The target is a TMhelix-containing protein from Cyanophyceae, shown here as a 78-residue chain that may be one domain of the full protein.

Target sequence: MKNVKLPPVFQQVFFTVVCFTLLSGGTSLWLASQNKLSPEQTRIFETCNTTWNMGIGAIFGLLGSKATDLFESTEDDED

The site lies mostly on two target helices and is largely greasy: F10, F14, F15, L22 and L29 on one, W52, I56, I59, F60 and L63 on the other. G25 and G26 leave a stretch with almost no side chain. Polar features sit at the edges: E46, K66, and a loop around Q34 and N35 with exposed backbone. The binder is an 89-residue minibinder, two helices joined by an acidic loop.

Starting design: DNEDEKEELIKRYEKAQQQLEQSQKMFPIFIKQYQKLKEKIKDDDDDDDDDDEEEEILEMLFIAAQLFKELIKFTEEVLKDMLDKIKKD

In the starting model, binder helix 1 reaches from the target's A32 and F45 up to F71, while helix 2 runs along F10, F14, L22 and L29. Everything below is computed, not measured: binding effects were read from predicted complex structures and how favorably their interfaces scored. Each mutant was compared with the current lead, the best design up to that point.

The first mutant carried S23P, F30K and E53D. It was predicted to destabilize the complex severely, and the model gave no trustworthy placement, so its new contacts can't be read. Before the change, F30 on helix 1 packed against the target's F14, I59 and L63, and E53, at the start of helix 2, formed a salt bridge with K66. S23 made little contact. A likely factor is proline's tendency to break a helix, but the three substitutions were not separated. The starting design remained the current lead.

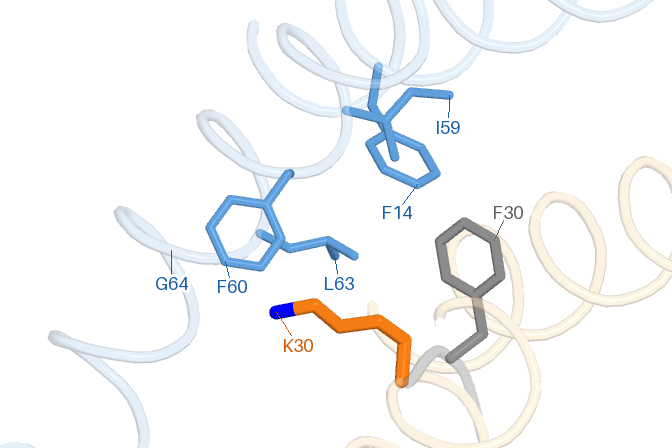
F30K on the binder, old side chain gray and new one orange, with the target's F14, I59, F60, L63 and G64 in blue. The close-ups each come from a single predicted structure, whose polar contacts are dashed; the description keeps to bonds found in a majority of the models.

Next came F30I, D50M and L71F, a mutant predicted to stabilize the complex. L71, on helix 2, had packed on the target's L22 and W52; F71 kept both and added G25, G26's neighbor, along with L29. Perhaps the flat ring suits a surface where glycine leaves room. I30 gave up nearly all of F30's packing, and residue 50, in the loop, touched nothing before or after. The gain belongs to the set, which became the current lead.

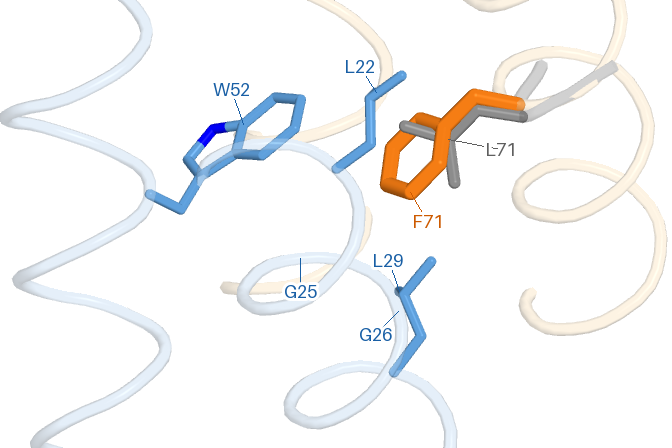
L71F on the binder, with the target's L22, G25, G26, L29 and W52.

The following mutant combined Q19I, Q22D, M60D and M82I, and its predicted stability was essentially unchanged. On helix 1, I19 swapped a hydrogen bond to the target's S28 for packing on L29, keeping W52. D22 held its hydrogen bond to W52, lost the one to N53 and touched I56. On helix 2, D60 kept only F14 of the three residues M60 had packed on (F10, Q11, F14), and I82 let go of S33 but stayed on A32. Gains and losses may have cancelled. The current lead stood.

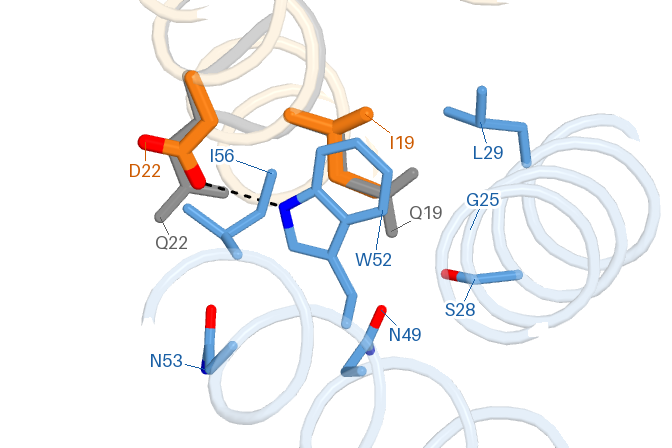
Q19I and Q22D on the binder, with the target's G25, S28, L29, N49, W52, N53 and I56.

Q19I returned with Q33L and D81I, and this mutant was predicted to stabilize the complex. I19 again traded the S28 hydrogen bond for packing on L29 beside W52. L33, further along helix 1, packed on the target's L63, where Q33 had made only slight contact. Both changes put a greasy side chain against a greasy surface, a reasonable explanation for the gain, though neither was tested alone. Residue 81 had no steady contact either way. All three substitutions were carried forward in a new current lead.

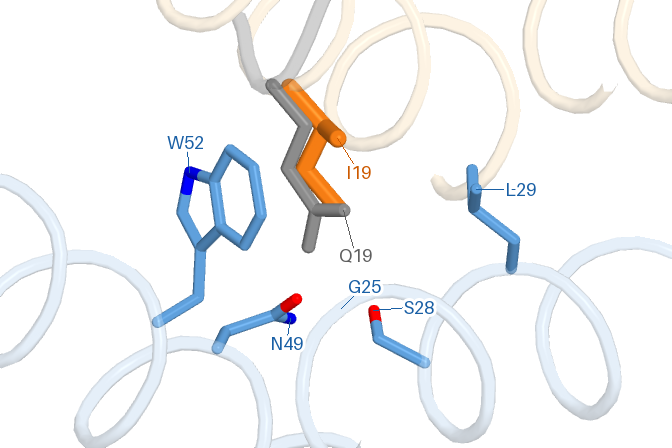
Q19I on the binder, with the target's G25, S28, L29, N49 and W52.

E54M, M60D and K85L made up the next mutant, which was predicted to destabilize the complex. M60 had packed on the target's F10, Q11, F14 and F15; D60 retained only Q11, now with a hydrogen bond. Near the end of helix 2, L85 lost K85's hydrogen bonds to N35 and to the backbone of S33. E54 had been marginal. The salt bridge from E53 to K66 also disappeared. Placing a negative charge among phenylalanines is a plausible cost, but K85L may share the blame. The current lead was kept.

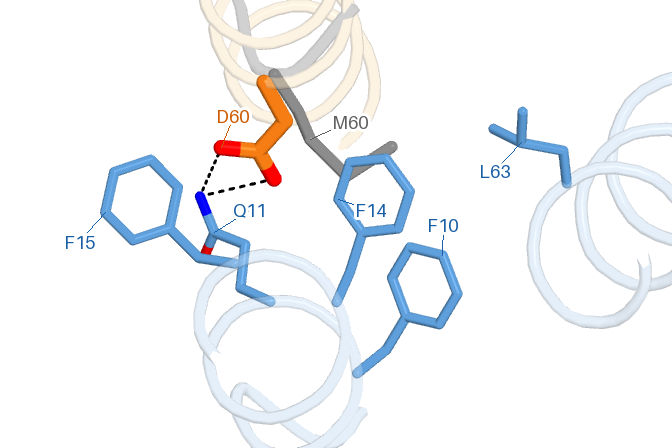
M60D on the binder, with the target's F10, Q11, F14, F15 and L63.

A mutant with R12W, I19L, F71I and V78N was predicted to destabilize the complex severely, again without a placement worth reading. What was at stake is clearer. R12's side chain had hydrogen-bonded to the backbone of the target's A32, Q34 and N35 while packing on A32, L37 and F45. I19 had packed on L29 and W52, F71 on the glycine stretch and its neighbors, and V78 on L29. Tryptophan cannot replace arginine's several hydrogen bonds, one possible reason among four changes. The current lead did not move.

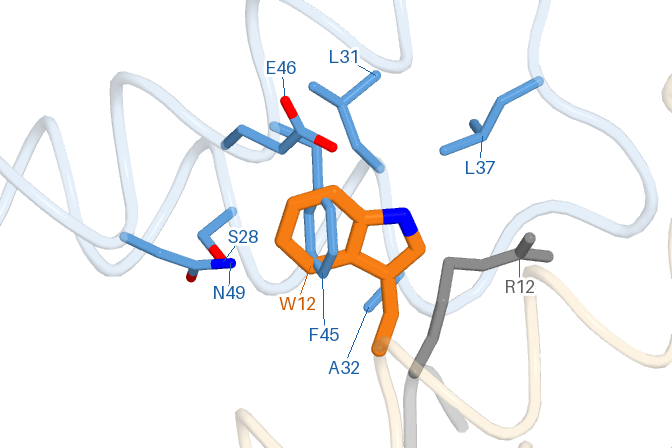
R12W on the binder, with the target's S28, L31, A32, L37, F45, E46 and N49.

With Q22D, M50L and M82I together, the predicted stability stayed about level. D22 kept its hydrogen bond to the target's W52, lost N53 and gained packing on I56. I82 still met A32 but not S33, and residue 50 remained clear of the target. Aspartate is as polar as glutamine, which may be why the swap at 22 was tolerated. With no clear advantage, none of these substitutions was adopted.

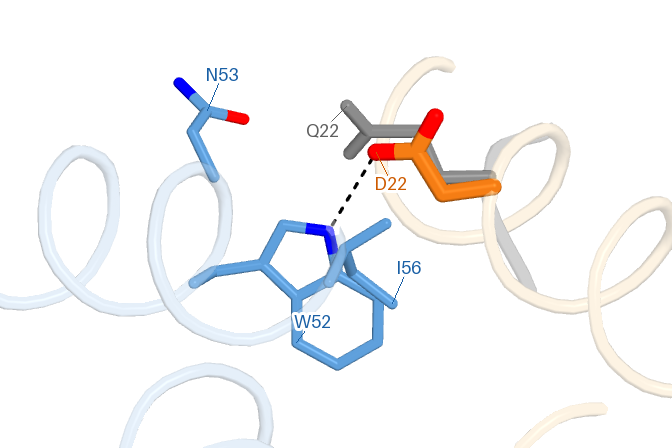
Q22D on the binder, with the target's W52, N53 and I56.

L37V, M60D, V78A and M82I were then combined, and the mutant was predicted to destabilize the complex. V37, on helix 1, was left with only slight contact to the target's L70, where L37 had packed on L70 and F71. D60 again kept Q11 and lost all three phenylalanines. A78 still packed on L29, and I82 on A32. The E53 salt bridge to K66 was missing as well. Lost greasy packing fits the result, though it cannot be pinned on one position. The current lead stayed in place.

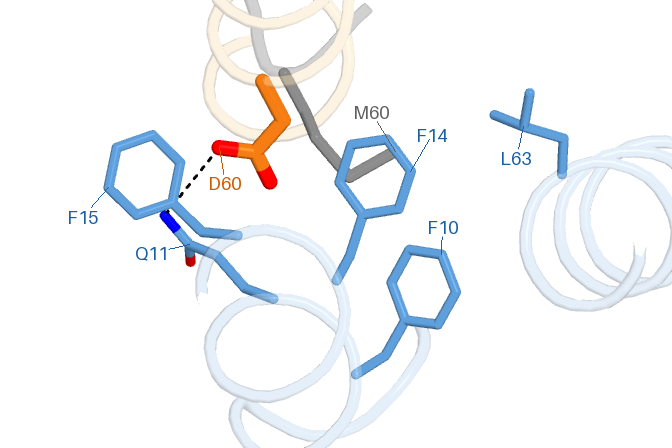
M60D on the binder, with the target's F10, Q11, F14, F15 and L63.

Q22Y, I29L and K40L formed a mutant that was predicted to destabilize the complex. Y22 packed on the target's I56 but lost the hydrogen bonds Q22 had made to W52 and N53. L29 kept F60 and added L63. L40, near the end of helix 1, packed on L70 but gave up K40's hydrogen bond to that residue's backbone and its packing on F71. The missing polar contacts may outweigh the added grease. The current lead was unchanged.

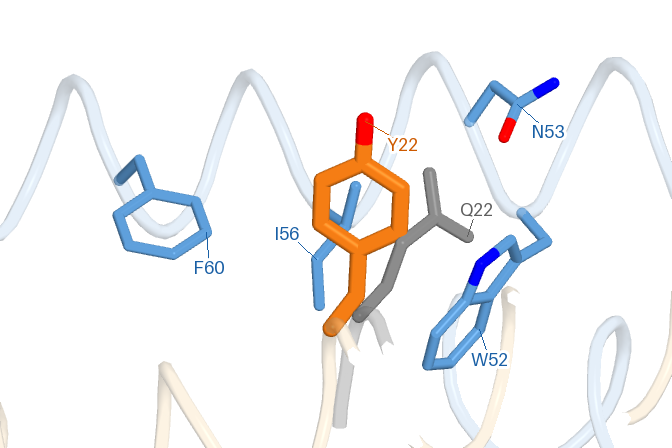
Q22Y on the binder, with the target's W52, N53, I56 and F60.

M26E, I30M, I63M and M82L came next, and the mutant was predicted to destabilize the complex. E26 kept its neighbors on the target, I56, I59 and F60, and even gained a hydrogen bond to the backbone of F60. M30 picked up L63, M63 stayed on F15, and L82 kept A32 but not S33. Since the contact list barely suffers, the likeliest explanation is the price of burying a charge at 26, but that remains a guess. The current lead held.

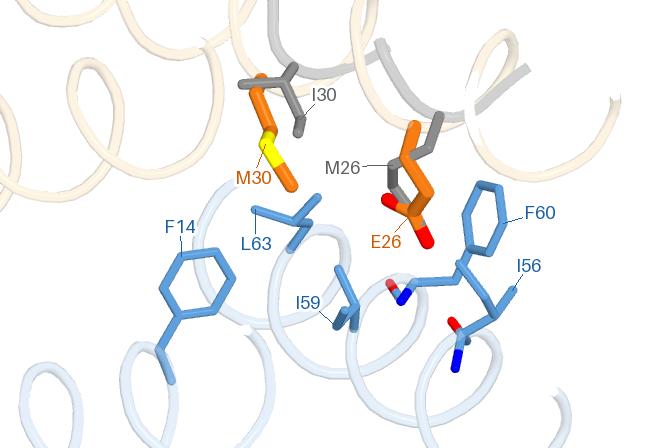
M26E and I30M on the binder, with the target's F14, I56, I59, F60 and L63.

The next mutant, R12P, K15R, I30A and I57W, was predicted to destabilize the complex severely. P12 kept A32 but lost R12's backbone hydrogen bonds and its packing on the target's L37 and F45. R15 still packed on F45, and A30 touched nothing. On helix 2, W57 reached F14 and L63 but left Q11 and L70, while M60 let go of F10 and F14. Proline's inability to hydrogen-bond as arginine does is one probable contributor; the bulk at 57 may be another. The current lead was retained.

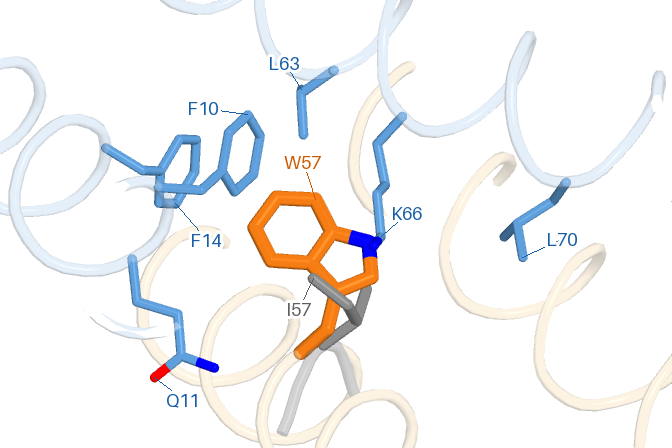
I57W on the binder, with the target's F10, Q11, F14, L63, K66 and L70.

E53M, I57V and F71I together were predicted to destabilize the complex. M53 lost the salt bridge to the target's K66 and packed on P7 instead. V57 kept only a slight touch on K66, having left F10, Q11 and L70. I71 stayed on L22 and L29 but gave up G25, G26 and W52. All three changes removed contact, and the smaller side chains at 57 and 71 plausibly explain part of it. The shares can't be divided, and the current lead survived.

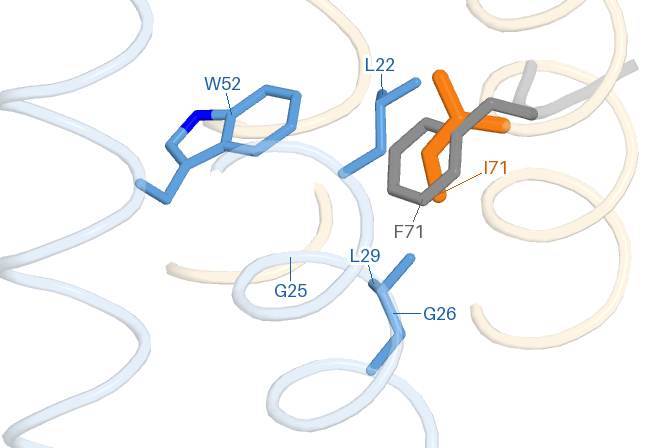
F71I on the binder, with the target's L22, G25, G26, L29 and W52.

L9V, E53R and L61I gave a mutant predicted to destabilize the complex severely. R53 packed on the target's L6 and had no salt bridge to K66. Two positive charges repel, so arginine is a poor partner there, which may account for much of the loss. V9 and I61 lost contacts that were slight to begin with. Elsewhere, L33 came off L63, and I57 came off F10 and K66. The current lead remained as it was.

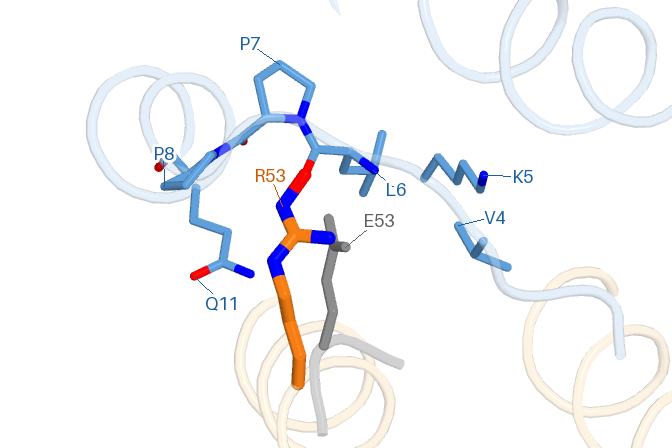
E53R on the binder, with the target's V4, K5, L6, P7, P8 and Q11.

Another mutant paired E5G with M60L and F71L, and it was predicted to destabilize the complex. L71 kept the target's L22 and W52 but lost G25, G26 and L29. L60 held Q11, F14 and F15 while dropping F10. G5 lost only a faint touch on N35 and K36. Leucine is greasy too, so the shortfall may be one of size and shape. The current lead carried on.

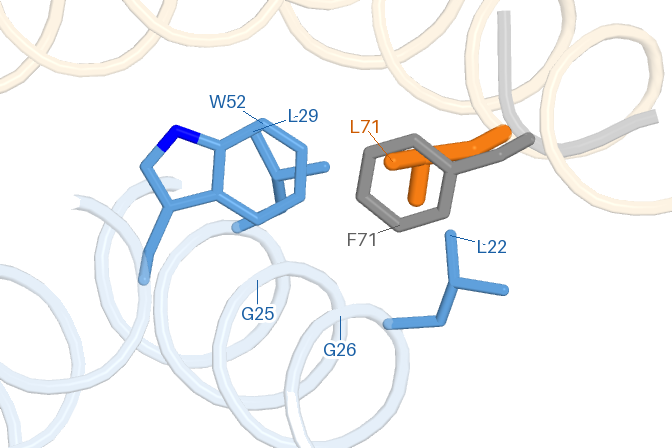
F71L on the binder, with the target's L22, G25, G26, L29 and W52.

D1S, K11Y, Q22D and D46V were tried as a set, and this mutant was predicted to stabilize the complex. Y11, on helix 1, formed a hydrogen bond to the target's E46, where K11 had made no steady contact. D22 kept W52, lost N53 and added I56. Residues 1 and 46 touched nothing before or after. Because Q22D had twice appeared in mutants that scored level, the new tyrosine contact is the more likely source, though K11Y was never isolated. All four substitutions entered the current lead.

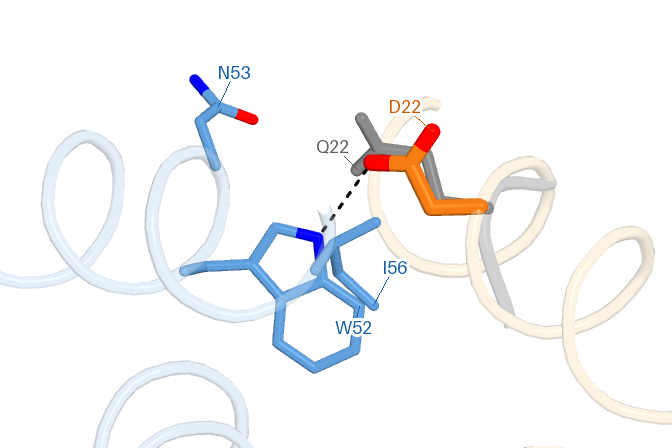
Q22D on the binder, with the target's W52, N53 and I56.

Finally, L33M, K36Y and T75W were predicted to destabilize the complex. Locally they looked generous: M33 added the target's K66 and A67 to L63, Y36 added L70 to F71, and W75 added G26 and W30 to L29. Neighbors paid, however, as L37 and K40 lost F71 and F74 lost L29. Perhaps the larger side chains crowded the fit. The current lead was not replaced.

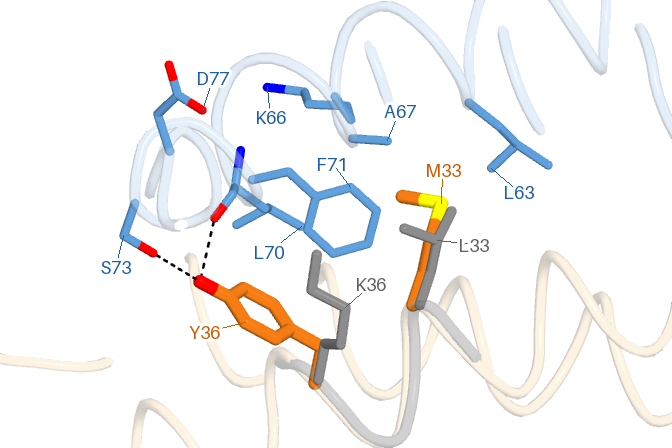
L33M and K36Y on the binder, with the target's L63, K66, A67, L70, F71, S73 and D77.

The best design overall is therefore the one completed by D1S, K11Y, Q22D and D46V, on top of F30I, D50M, L71F, Q19I, Q33L and D81I. It was predicted to be far more stable in complex than the starting design, with a confidently modelled interface.

Final design: SNEDEKEELIYRYEKAQQILEDSQKMFPIIIKLYQKLKEKIKDDDVDDDMDDEEEEILEMLFIAAQLFKEFIKFTEEVLKIMLDKIKKD

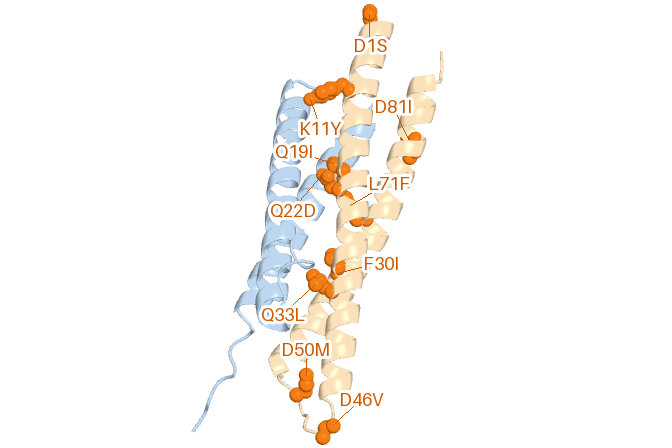
The whole final complex, target pale blue and binder pale orange, with side chains that differ from the start shown as orange spheres.

What does this target want from a binder? The predictions favor a greasy core with well-chosen polar contacts at its rim. Position 71 is the clearest case: phenylalanine covers the target's L22, G25, G26, L29 and W52, and every mutant that replaced it with leucine or isoleucine lost ground, always alongside other changes. Position 60 favors methionine against F10, F14 and F15; aspartate there was at best level, and leucine appeared only in a losing set. Isoleucine at 19 and leucine at 33 suit L29, W52 and L63, and isoleucine at 57 looks better than valine or tryptophan.

At the rim, the predictions favor arginine at 12, for the backbone around Q34 and N35, and glutamate at 53, facing K66. Aspartate, methionine and arginine at 53 all came in losing mutants. Tyrosine at 11 probably helps through E46, and position 22 accepts glutamine or aspartate beside W52. Best avoided are proline within helix 1, charge placed among the target's phenylalanines, and extra bulk that pushes neighboring side chains off their contacts. Most of these lessons come from combined substitutions, so they are leads to test one at a time, and whether the design binds at all is still unknown.